# Nanobody substitutions around an exposed tryptophan on a UPF0033 domain

The feature that stands out on this face of the target is a tryptophan: a broad aromatic side chain on a helix, within reach of a binder. Around it lie greasy helix residues, several basic side chains and a strand whose backbone can pair with a binder loop. The target is the UPF0033 domain-containing protein from *Pyrodictium delaneyi*, and the binder is a nanobody. No laboratory measurements lie behind this account; structures and binding effects alike are computational predictions.

Target sequence: MAQQGEVVDLRGKICPEPYVRAMKLLEQAPKGSVLRIVMDSWRRVIMLVSAVKALGMKVDVAKHDEKSFLITIEKSVEEKKEKS

Starting nanobody sequence: QVQLAETGGGLVQPGGARTLSCAASESISSFLLLGWYRQAPGKPRELVAEITDDGGTIYGDSLKGRFTISRDNAANTVNLQMNNLAPEDTALYYCNALVYRRGTSREYWGQGTQVTVSS

Computed backbone of the complex, before any changes:
């Protein structure tokens, strides 16, 4: 019933840098799971999104509130074979 | 809907150079990411290069600085300069855009342009 990928709120975080924290969370997340992250810097959103796409994972960006964004990442499964 | 059209593919001799161009049906000034991916037969699609709305770039690991992505907002194009091409660069090259508008994002792909490096 509870949704996968509870929201991790990184707004206003400085240490560790939100991008670094997001990437560690993604590394630690179970394969096949969904990670949901809130950030309040467009530059950091761009950094995270481009890194995630470079890894071949599906990513979505949505408005969270007036000054923040919700990034939703589907962590790829263990095998990197062709997958629909 | 955004449409992306790739041009510049074709047959190239080893060591040669080629520029791929991707024309968008809308202004690219608001696109979050633009990029190039490639897929060789029987292999998964891989990142070649991407460029952000503020000019930041990321390149695929295997390219060793031979490729350069650029964007031309006035021409509504994103370009890929490829130098010192080798047979392993033979692939179908796809333009990709991630567009953020009205609180949501959407991804678009071109049809692809074939680059073939003779051996």
């Amino acid at each position: 019933m509870a949704q996968q990928g509870e929201v991790v709120d990184l707004r206003g975080k400085i240490c560790p840098e939100p991008y670094v924290r997001a990437m560690k969370l993604l590394e630690q997340a179970p394969k096949g799971s969904v990670l949901r992250i809130v950030m309040d810097s467009w530059r950091r959103v761009i950094m995270l999104v481009s890194a995630v796409k470079a890894l071949g994972m599906k990513v979505d960006v949505a408005k969270h509130d007036e000054k923040s964004f919700l990034i939703t990442i589907e962590k790829s499964v263990e095998e990197k074979k062709e997958k629909s | 809907q955004v449409q992306l059209a790739e041009t510049g593919g074709g047959l190239v001799q080893p060591g040669g150079a080629r520029t791929l161009s991707c024309a968008a049906s809308e202004s690219i000034s608001s696109f979050l990411l633009l990029g190039w991916y490639r897929q060789a037969p029987g292999k998964p699609r891989e990142l070649v290069a991407e460029i952000t709305d503020d000019g930041g770039t990321i390149y695929g690991d295997s390219l060793k600085g031979r490729f350069t992505i650029s964007r031309d907002n006035a021409a509504n194009t994103v370009n890929l300069q490829m130098n010192n091409l080798a047979p392993e660069d033979t692939a179908l090259y796809y333009c990709n855009a991630l567009v953020y508008r009205r609180g949501t994002s959407r991804e678009y792909w071109g049809q692809g342009t074939q680059v073939t490096v003779s051996s």

Residues are numbered sequentially along each chain, not by an antibody scheme. The tryptophan is target W42. In the starting model, binder Y100, in CDR3, packed on it and on target V61, A62 and F69. Nearby in CDR3, binder S105 bonded to target D60 and V61, G103 paired through its backbone with target K63, and E107 formed a salt bridge with target K53. Binder L32 and L33 (CDR1) and T52 and I58 (CDR2) covered the helices. Each trial below was compared with the reference, meaning the best design so far.

## Trial 1: S105T

It is S105T, in CDR3, whose consequences for binding are reported here: predicted binding worsened greatly, and the reference stayed as it was. Binder S105 had hydrogen-bonded to target D60 and, through both side chain and backbone, to V61. The threonine variant gave no dependable pose. Threonine keeps the hydroxyl, so the added methyl group may be what this tight spot could not absorb.

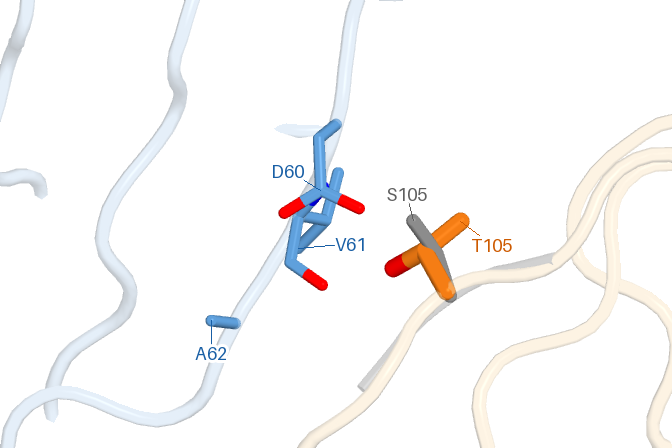
Close-up of S105T, with the old side chain gray, the new one orange and target residues D60, V61 and A62 blue; the variant is laid onto the earlier pose. In every panel, a dashed line is a polar contact in that particular model; only those that persist from model to model count as bonds in the text.

## Trial 2: I58Q/Y100L/S105F

Introducing I58Q/Y100L/S105F into the binder greatly decreased its predicted affinity for the target, so none of the three was kept. Binder I58 had packed on target S50, Y100 on the W42 cluster, and S105 had held D60 and V61. The model could not place the variant reliably. Leucine lacks tyrosine's aromatic ring and phenylalanine lacks serine's hydroxyl, which may both have hurt, but the trial cannot divide the blame.

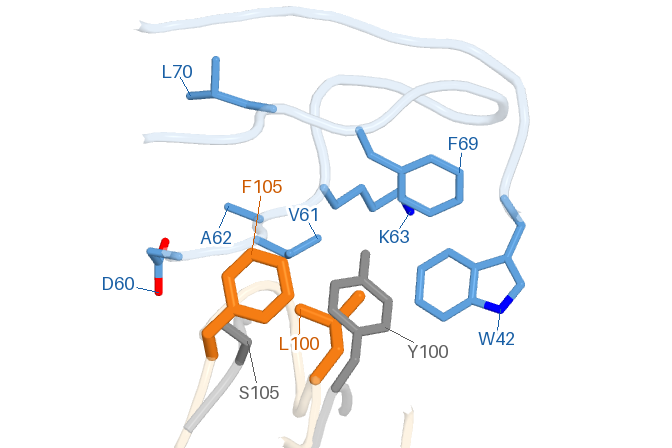
Close-up of S105F and Y100L laid onto the earlier pose, with target residues including W42, D60, V61 and F69.

## Trial 3: Y100K

Against the target, the Y100K form was predicted to perform far worse than the reference, which was retained. Binder Y100 had laid its ring against target W42, V61, A62 and F69. No trustworthy pose emerged with lysine there. A likely reason is that a flexible, charged chain is a poor substitute for an aromatic ring on a largely nonpolar surface.

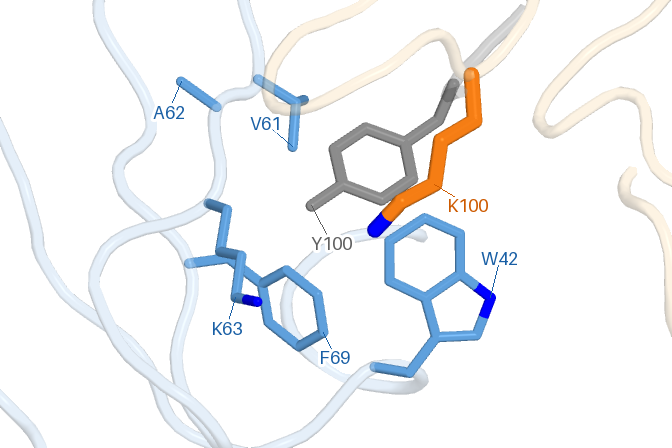
Close-up of Y100K laid onto the earlier pose, with target residues W42, V61, A62, K63 and F69.

## Trial 4: L32F/L33F/T52N

L32F/L33F/T52N was likely a severe setback, by prediction, and the reference was unchanged. In CDR1, binder L32 had packed on target W42, I46 and V49, and L33 on V49, S50 and K53; in CDR2, T52 had touched I46. The variant's placement was too uncertain to compare contacts. Two larger aromatic rings may have crowded the helix, though the asparagine changed with them.

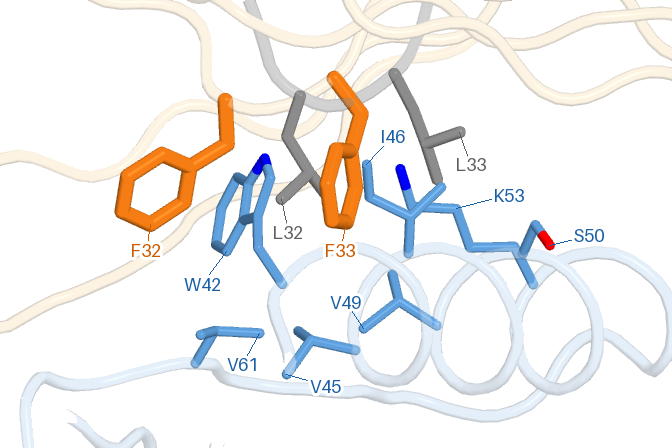
Close-up of L33F and L32F, with target residues including W42, I46, V49, S50 and K53.

## Trial 5: S30G/E50D/I58R

By the model's reckoning, the S30G/E50D/I58R variant was a stronger binder than the reference, and all three substitutions were carried forward. Binder residue 30, in CDR1, had no steady target contact before or after. In CDR2, D50 hydrogen-bonded to target S50, where E50 had only packed against it. R58 also bonded to S50 and packed on S50 and A51, whereas I58 had packed on S50 alone. Binder L33 lost its contact with V49. The added polar contacts with S50 may have helped, but the gain belongs to the set.

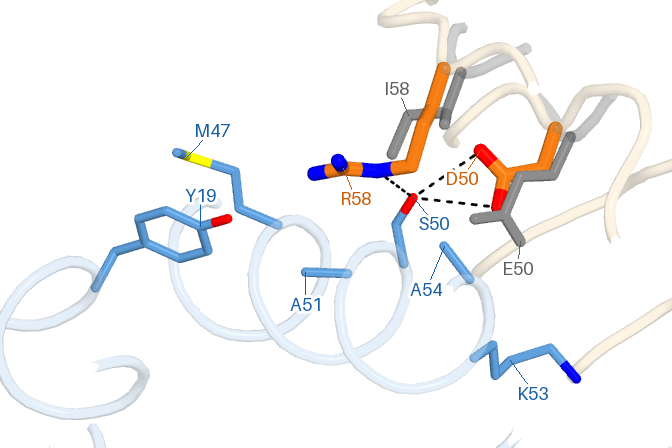
Close-up of I58R and E50D, with target residues Y19, M47, S50, A51, K53 and A54.

## Trial 6: Y100F

It is Y100F whose consequences for binding are reported here: predicted binding held at about the same level, and the reference kept its tyrosine. In that reference, binder Y100 also hydrogen-bonded to the backbone of target K63. Phenylalanine lost this bond but still packed on W42, V61, A62 and F69, and added packing on K63. The shared aromatic ring probably does most of the work, with the hydroxyl contributing little.

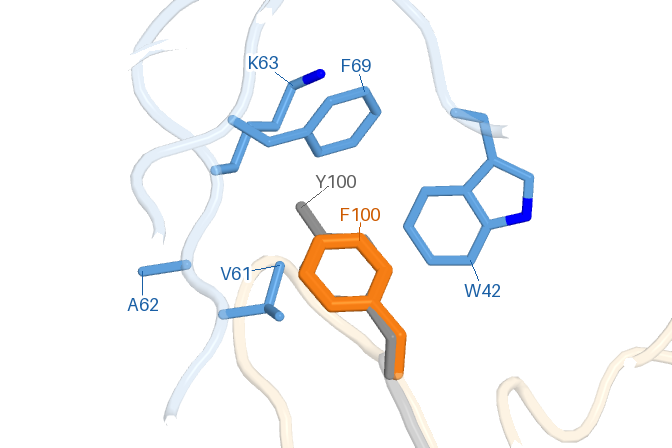
Close-up of Y100F, with target residues W42, V61, A62, K63 and F69.

## Trial 7: T52N

Introducing T52N into the binder increased its predicted affinity for the target, and N52 joined the reference. This CDR2 residue packed on target I46 both before and after, so the listed contacts do not explain the gain. The trial does show that asparagine at 52 was acceptable alone in this background, which makes it a less likely culprit in the earlier L32F/L33F/T52N set.

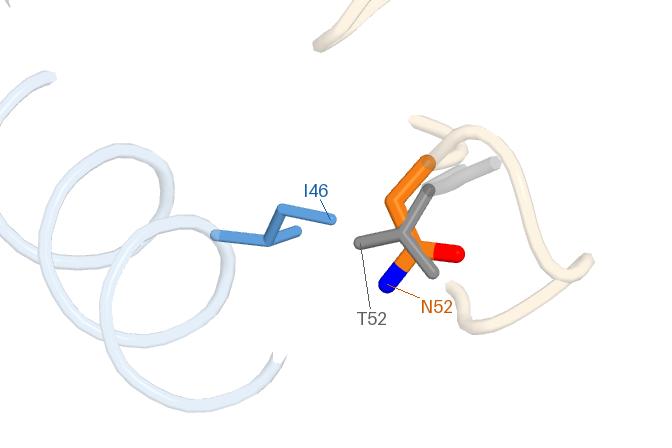
Close-up of T52N, with target residue I46.

## Trial 8: S29A/R58I/Y100W

Against the target, the S29A/R58I/Y100W form was predicted to perform far worse than the reference, and it was not adopted. Binder S29, in CDR1, had no steady contact to lose. R58 had bonded to target S50 and packed on S50 and A51, while Y100 had packed around W42 and bonded to the K63 backbone. The variant had no dependable pose. Tryptophan is aromatic but larger than tyrosine, so size may matter at 100; the return to isoleucine at 58 is an equally open explanation.

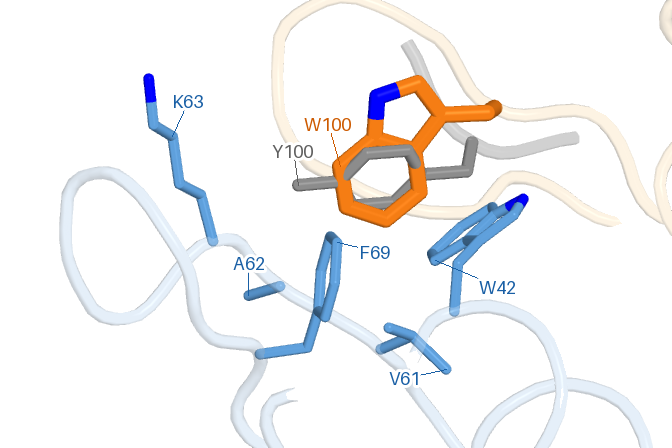
Close-up of Y100W, with target residues W42, V61, A62, K63 and F69.

## Trial 9: R58S

R58S was likely a setback, by prediction, and arginine remained in the reference. Serine at binder position 58 kept the hydrogen bond to target S50 but lost the packing on S50 and A51. Elsewhere, the binder lost the D53 bond to W42 and the Y100 bond to the K63 backbone. The shorter side chain probably covers too little of the helix, even though it can still make a polar contact.

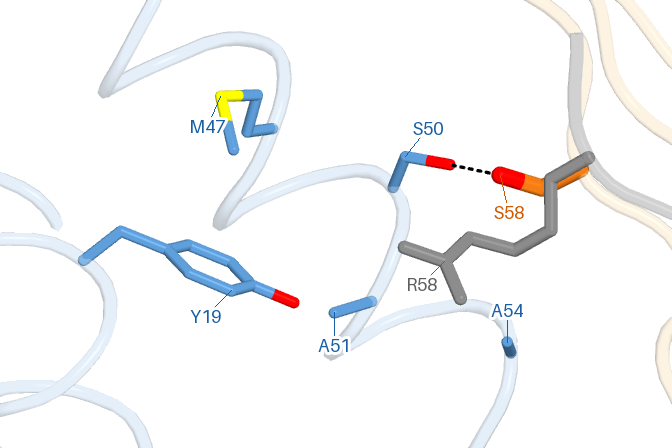
Close-up of R58S, with target residues Y19, M47, S50, A51 and A54.

## Trial 10: D54E/Y100D/S105T

By the model's reckoning, the D54E/Y100D/S105T variant was a far weaker binder than the reference, which did not change. Binder D54, in CDR2, had formed a salt bridge with target R43; Y100 had covered the W42 patch, and S105 had bonded to D60 and V61. None of these contacts could be traced in a reliable pose. Y100D removes the ring, a plausible cause, but S105T alone had already fared badly in the starting background.

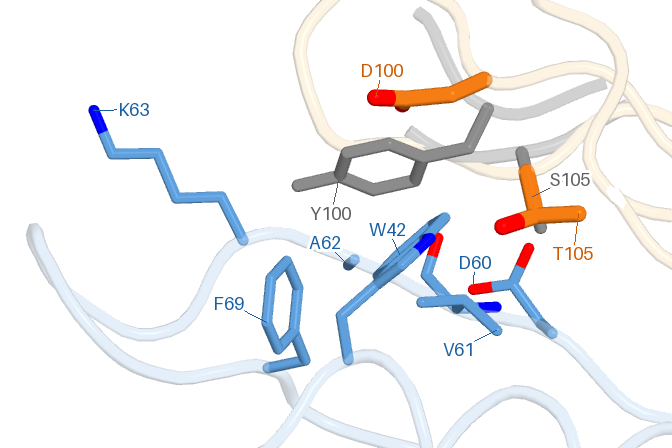
Close-up of Y100D and S105T laid onto the earlier pose, with target residues including W42, D60, V61, K63 and F69.

## Trial 11: L32N

It is L32N, in CDR1, whose consequences for binding are reported here: predicted binding improved, and N32 entered the reference. Binder L32 had packed on target W42, I46 and V49; N32 kept only W42. Fewer contacts accompanied a better prediction, so the contacts do not account for the result.

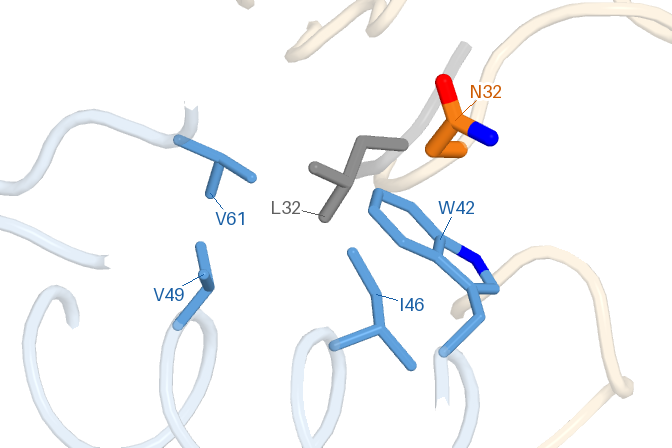
Close-up of L32N, with target residues W42, I46, V49 and V61.

## Trial 12: Y100R

Introducing Y100R into the binder greatly decreased its predicted affinity for the target, and tyrosine stayed. Binder Y100 had packed on target W42, V61, A62 and F69 and bonded to the K63 backbone. With arginine, the modelled complex was not dependable. As with lysine, the likely problem is a charged, non-aromatic chain in place of the ring.

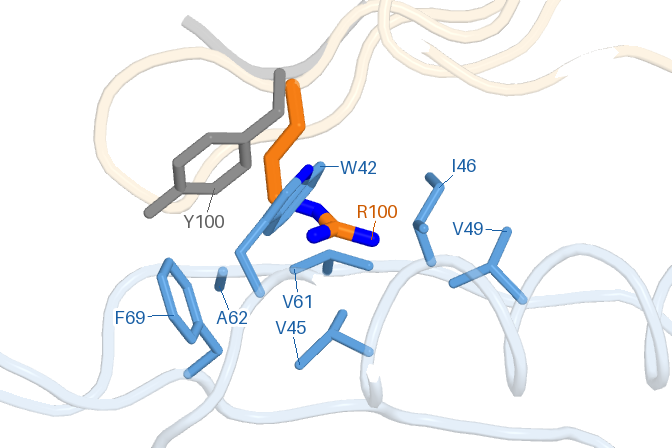
Close-up of Y100R laid onto the earlier pose, with target residues including W42, I46, V61, A62 and F69.

## Trial 13: D50G/D54P/R58A

Against the target, the D50G/D54P/R58A form was predicted to perform far worse than the reference, which was retained. All three residues lie in CDR2. Binder D50 had bonded to target S50, D54 had paired with R43, and R58 had bonded to S50 and packed on S50 and A51. No reliable pose replaced them. The new side chains cannot make those polar or charged contacts, a likely cause, though their separate effects are unknown.

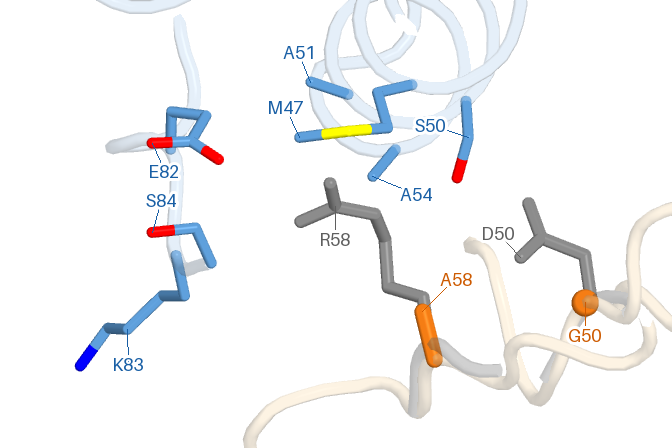
Close-up of R58A and D50G laid onto the earlier pose, with target residues including M47, S50, A51 and A54.

## Trial 14: L33N/T104S/S105V

L33N/T104S/S105V was likely a severe setback, by prediction, and none of it was carried forward. Here the binder shifted on the target. N33 made only glancing contact with target I46 and S50, where L33 had packed on I46, S50 and K53. Residue 104, in CDR3, lost its slight contact with V61 and A62. V105 packed on I46 instead of bonding to D60 and V61. New contacts, including a D53 salt bridge with R43, did not compensate. Valine's inability to replace serine's side-chain hydrogen bonds may have contributed.

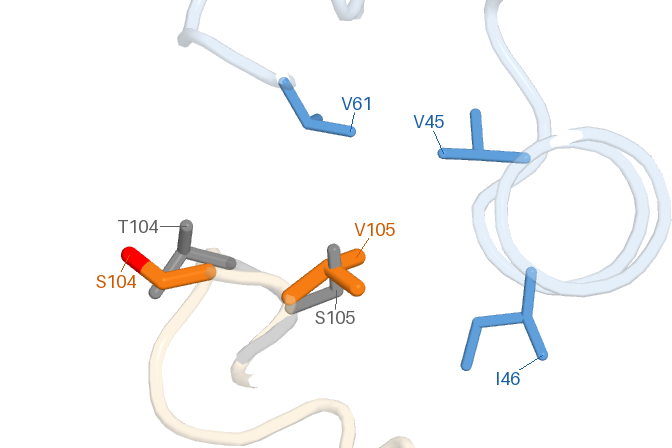
Close-up of S105V and T104S, with the old binder laid onto the new pose and target residues V45, I46 and V61.

## Trial 15: S105K

By the model's reckoning, the S105K variant was a far weaker binder than the reference, and serine was kept. Binder S105 had again bonded to target D60 and V61. Lysine could in principle attract the acidic D60, yet no dependable pose appeared. Its much greater size is a plausible obstacle.

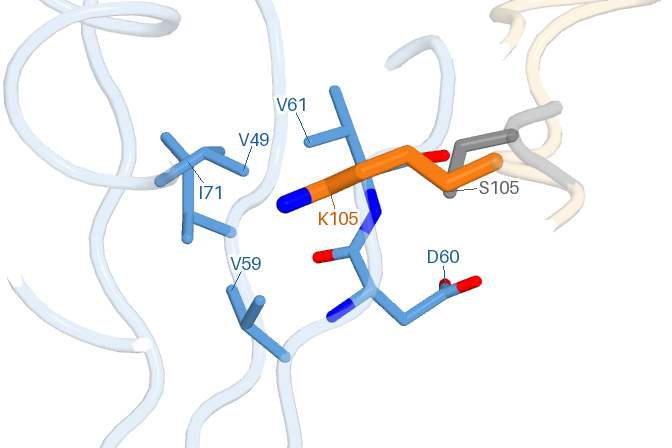
Close-up of S105K laid onto the earlier pose, with target residues V49, V59, D60, V61 and I71.

## Trial 16: G103M

It is G103M, in CDR3, whose consequences for binding are reported here: predicted binding worsened greatly, and the reference stood. Binder G103 had made a backbone-to-backbone hydrogen bond with target K63. The methionine variant had no reliable pose. Adding a long side chain where there had been none may have disturbed that close backbone pairing.

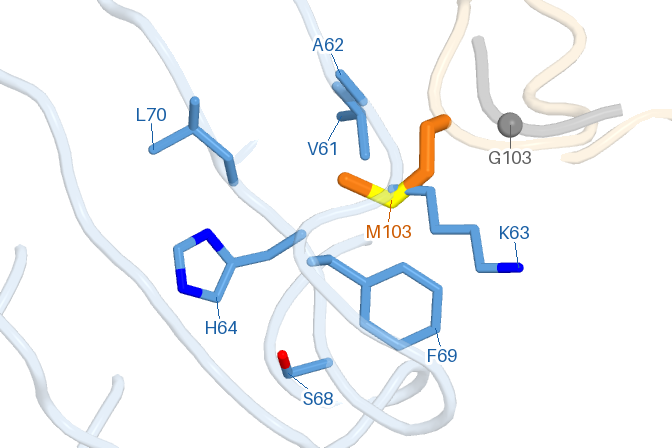
Close-up of G103M laid onto the earlier pose, with target residues including V61, A62, K63, H64 and F69.

## Trial 17: R58P/N96I/Y100F

Introducing R58P/N96I/Y100F into the binder greatly decreased its predicted affinity for the target, so the reference was unchanged. Binder R58 had gripped target S50 and A51, N96 in CDR3 had bonded to K53, and Y100 had covered W42. The variant could not be placed with confidence. Since Y100F alone had been neutral in an earlier background, suspicion falls on the lost polar groups at 58 and 96, without separating them.

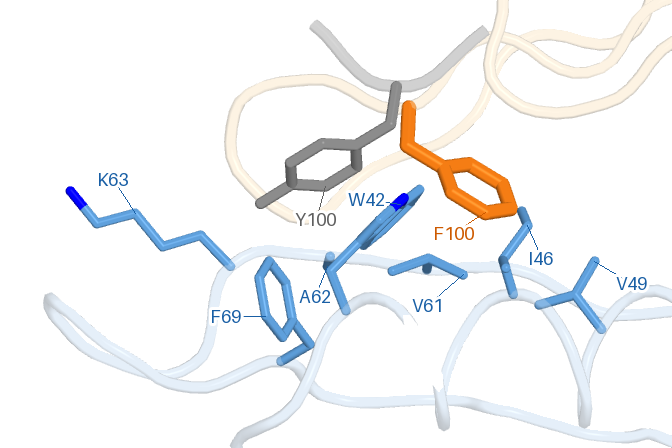
Close-up of Y100F laid onto the earlier pose, with target residues including W42, V61, A62, K63 and F69.

## Trial 18: E107D

Against the target, the E107D form was predicted to perform on a par with the reference, which kept glutamate. This CDR3 residue made a salt bridge with target K53 in either form, and binder P44 gained packing on K81. Retaining the negative charge probably explains why little changed.

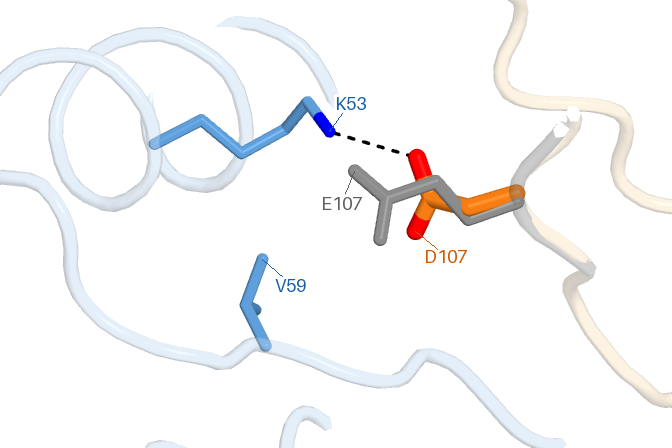
Close-up of E107D, with target residues K53 and V59.

## The final design

The overall best was the reference established by L32N. It carries S30G, L32N, E50D, T52N and I58R, and was predicted to bind far better than the starting nanobody.

Final nanobody sequence: QVQLAETGGGLVQPGGARTLSCAASESISGFNLLGWYRQAPGKPRELVADINDDGGTRYGDSLKGRFTISRDNAANTVNLQMNNLAPEDTALYYCNALVYRRGTSREYWGQGTQVTVSS

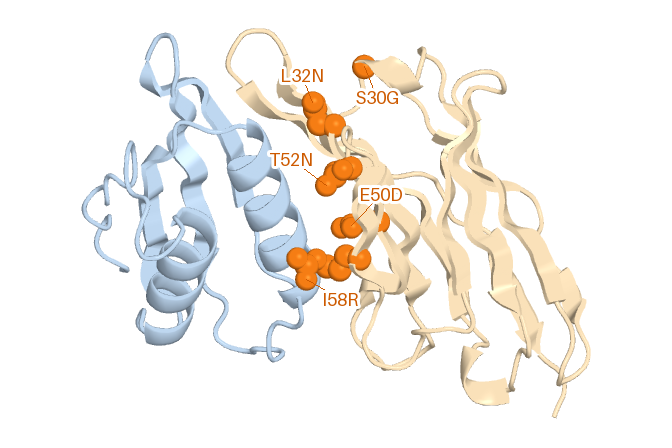
The whole final complex, with the target pale blue, the binder pale orange and the side chains that differ from the start shown as orange spheres.

## What this target wants from a binder

The predictions favor an aromatic residue at binder position 100, packed on target W42, V61, A62 and F69. Tyrosine and phenylalanine were equivalent when tested directly; lysine and arginine were strongly disfavored. Leucine, aspartate and tryptophan appeared only in failed combinations, so their own effects remain less certain.

At 105, they favor small serine beside D60 and V61. Threonine and lysine failed alone, and phenylalanine and valine failed in company. Glycine at 103 is best left alone next to K63, judging from the one substitution tried.

In CDR2, arginine at 58 suits S50 and A51 better than serine does, while aspartate at 50 and 54 offers polar or charged partners for S50 and R43. The evidence at 50 and 54 comes only from combinations. Asparagine is favored at 52 and, in CDR1, at 32, for reasons the contacts leave open. Leucine at 33 remains the safer choice, though its replacements were never tested alone. An acidic residue at 107 suits K53, whether glutamate or aspartate.

What to avoid, then, is charge in place of the ring at 100, added bulk at 103 or 105, and a short side chain at 58.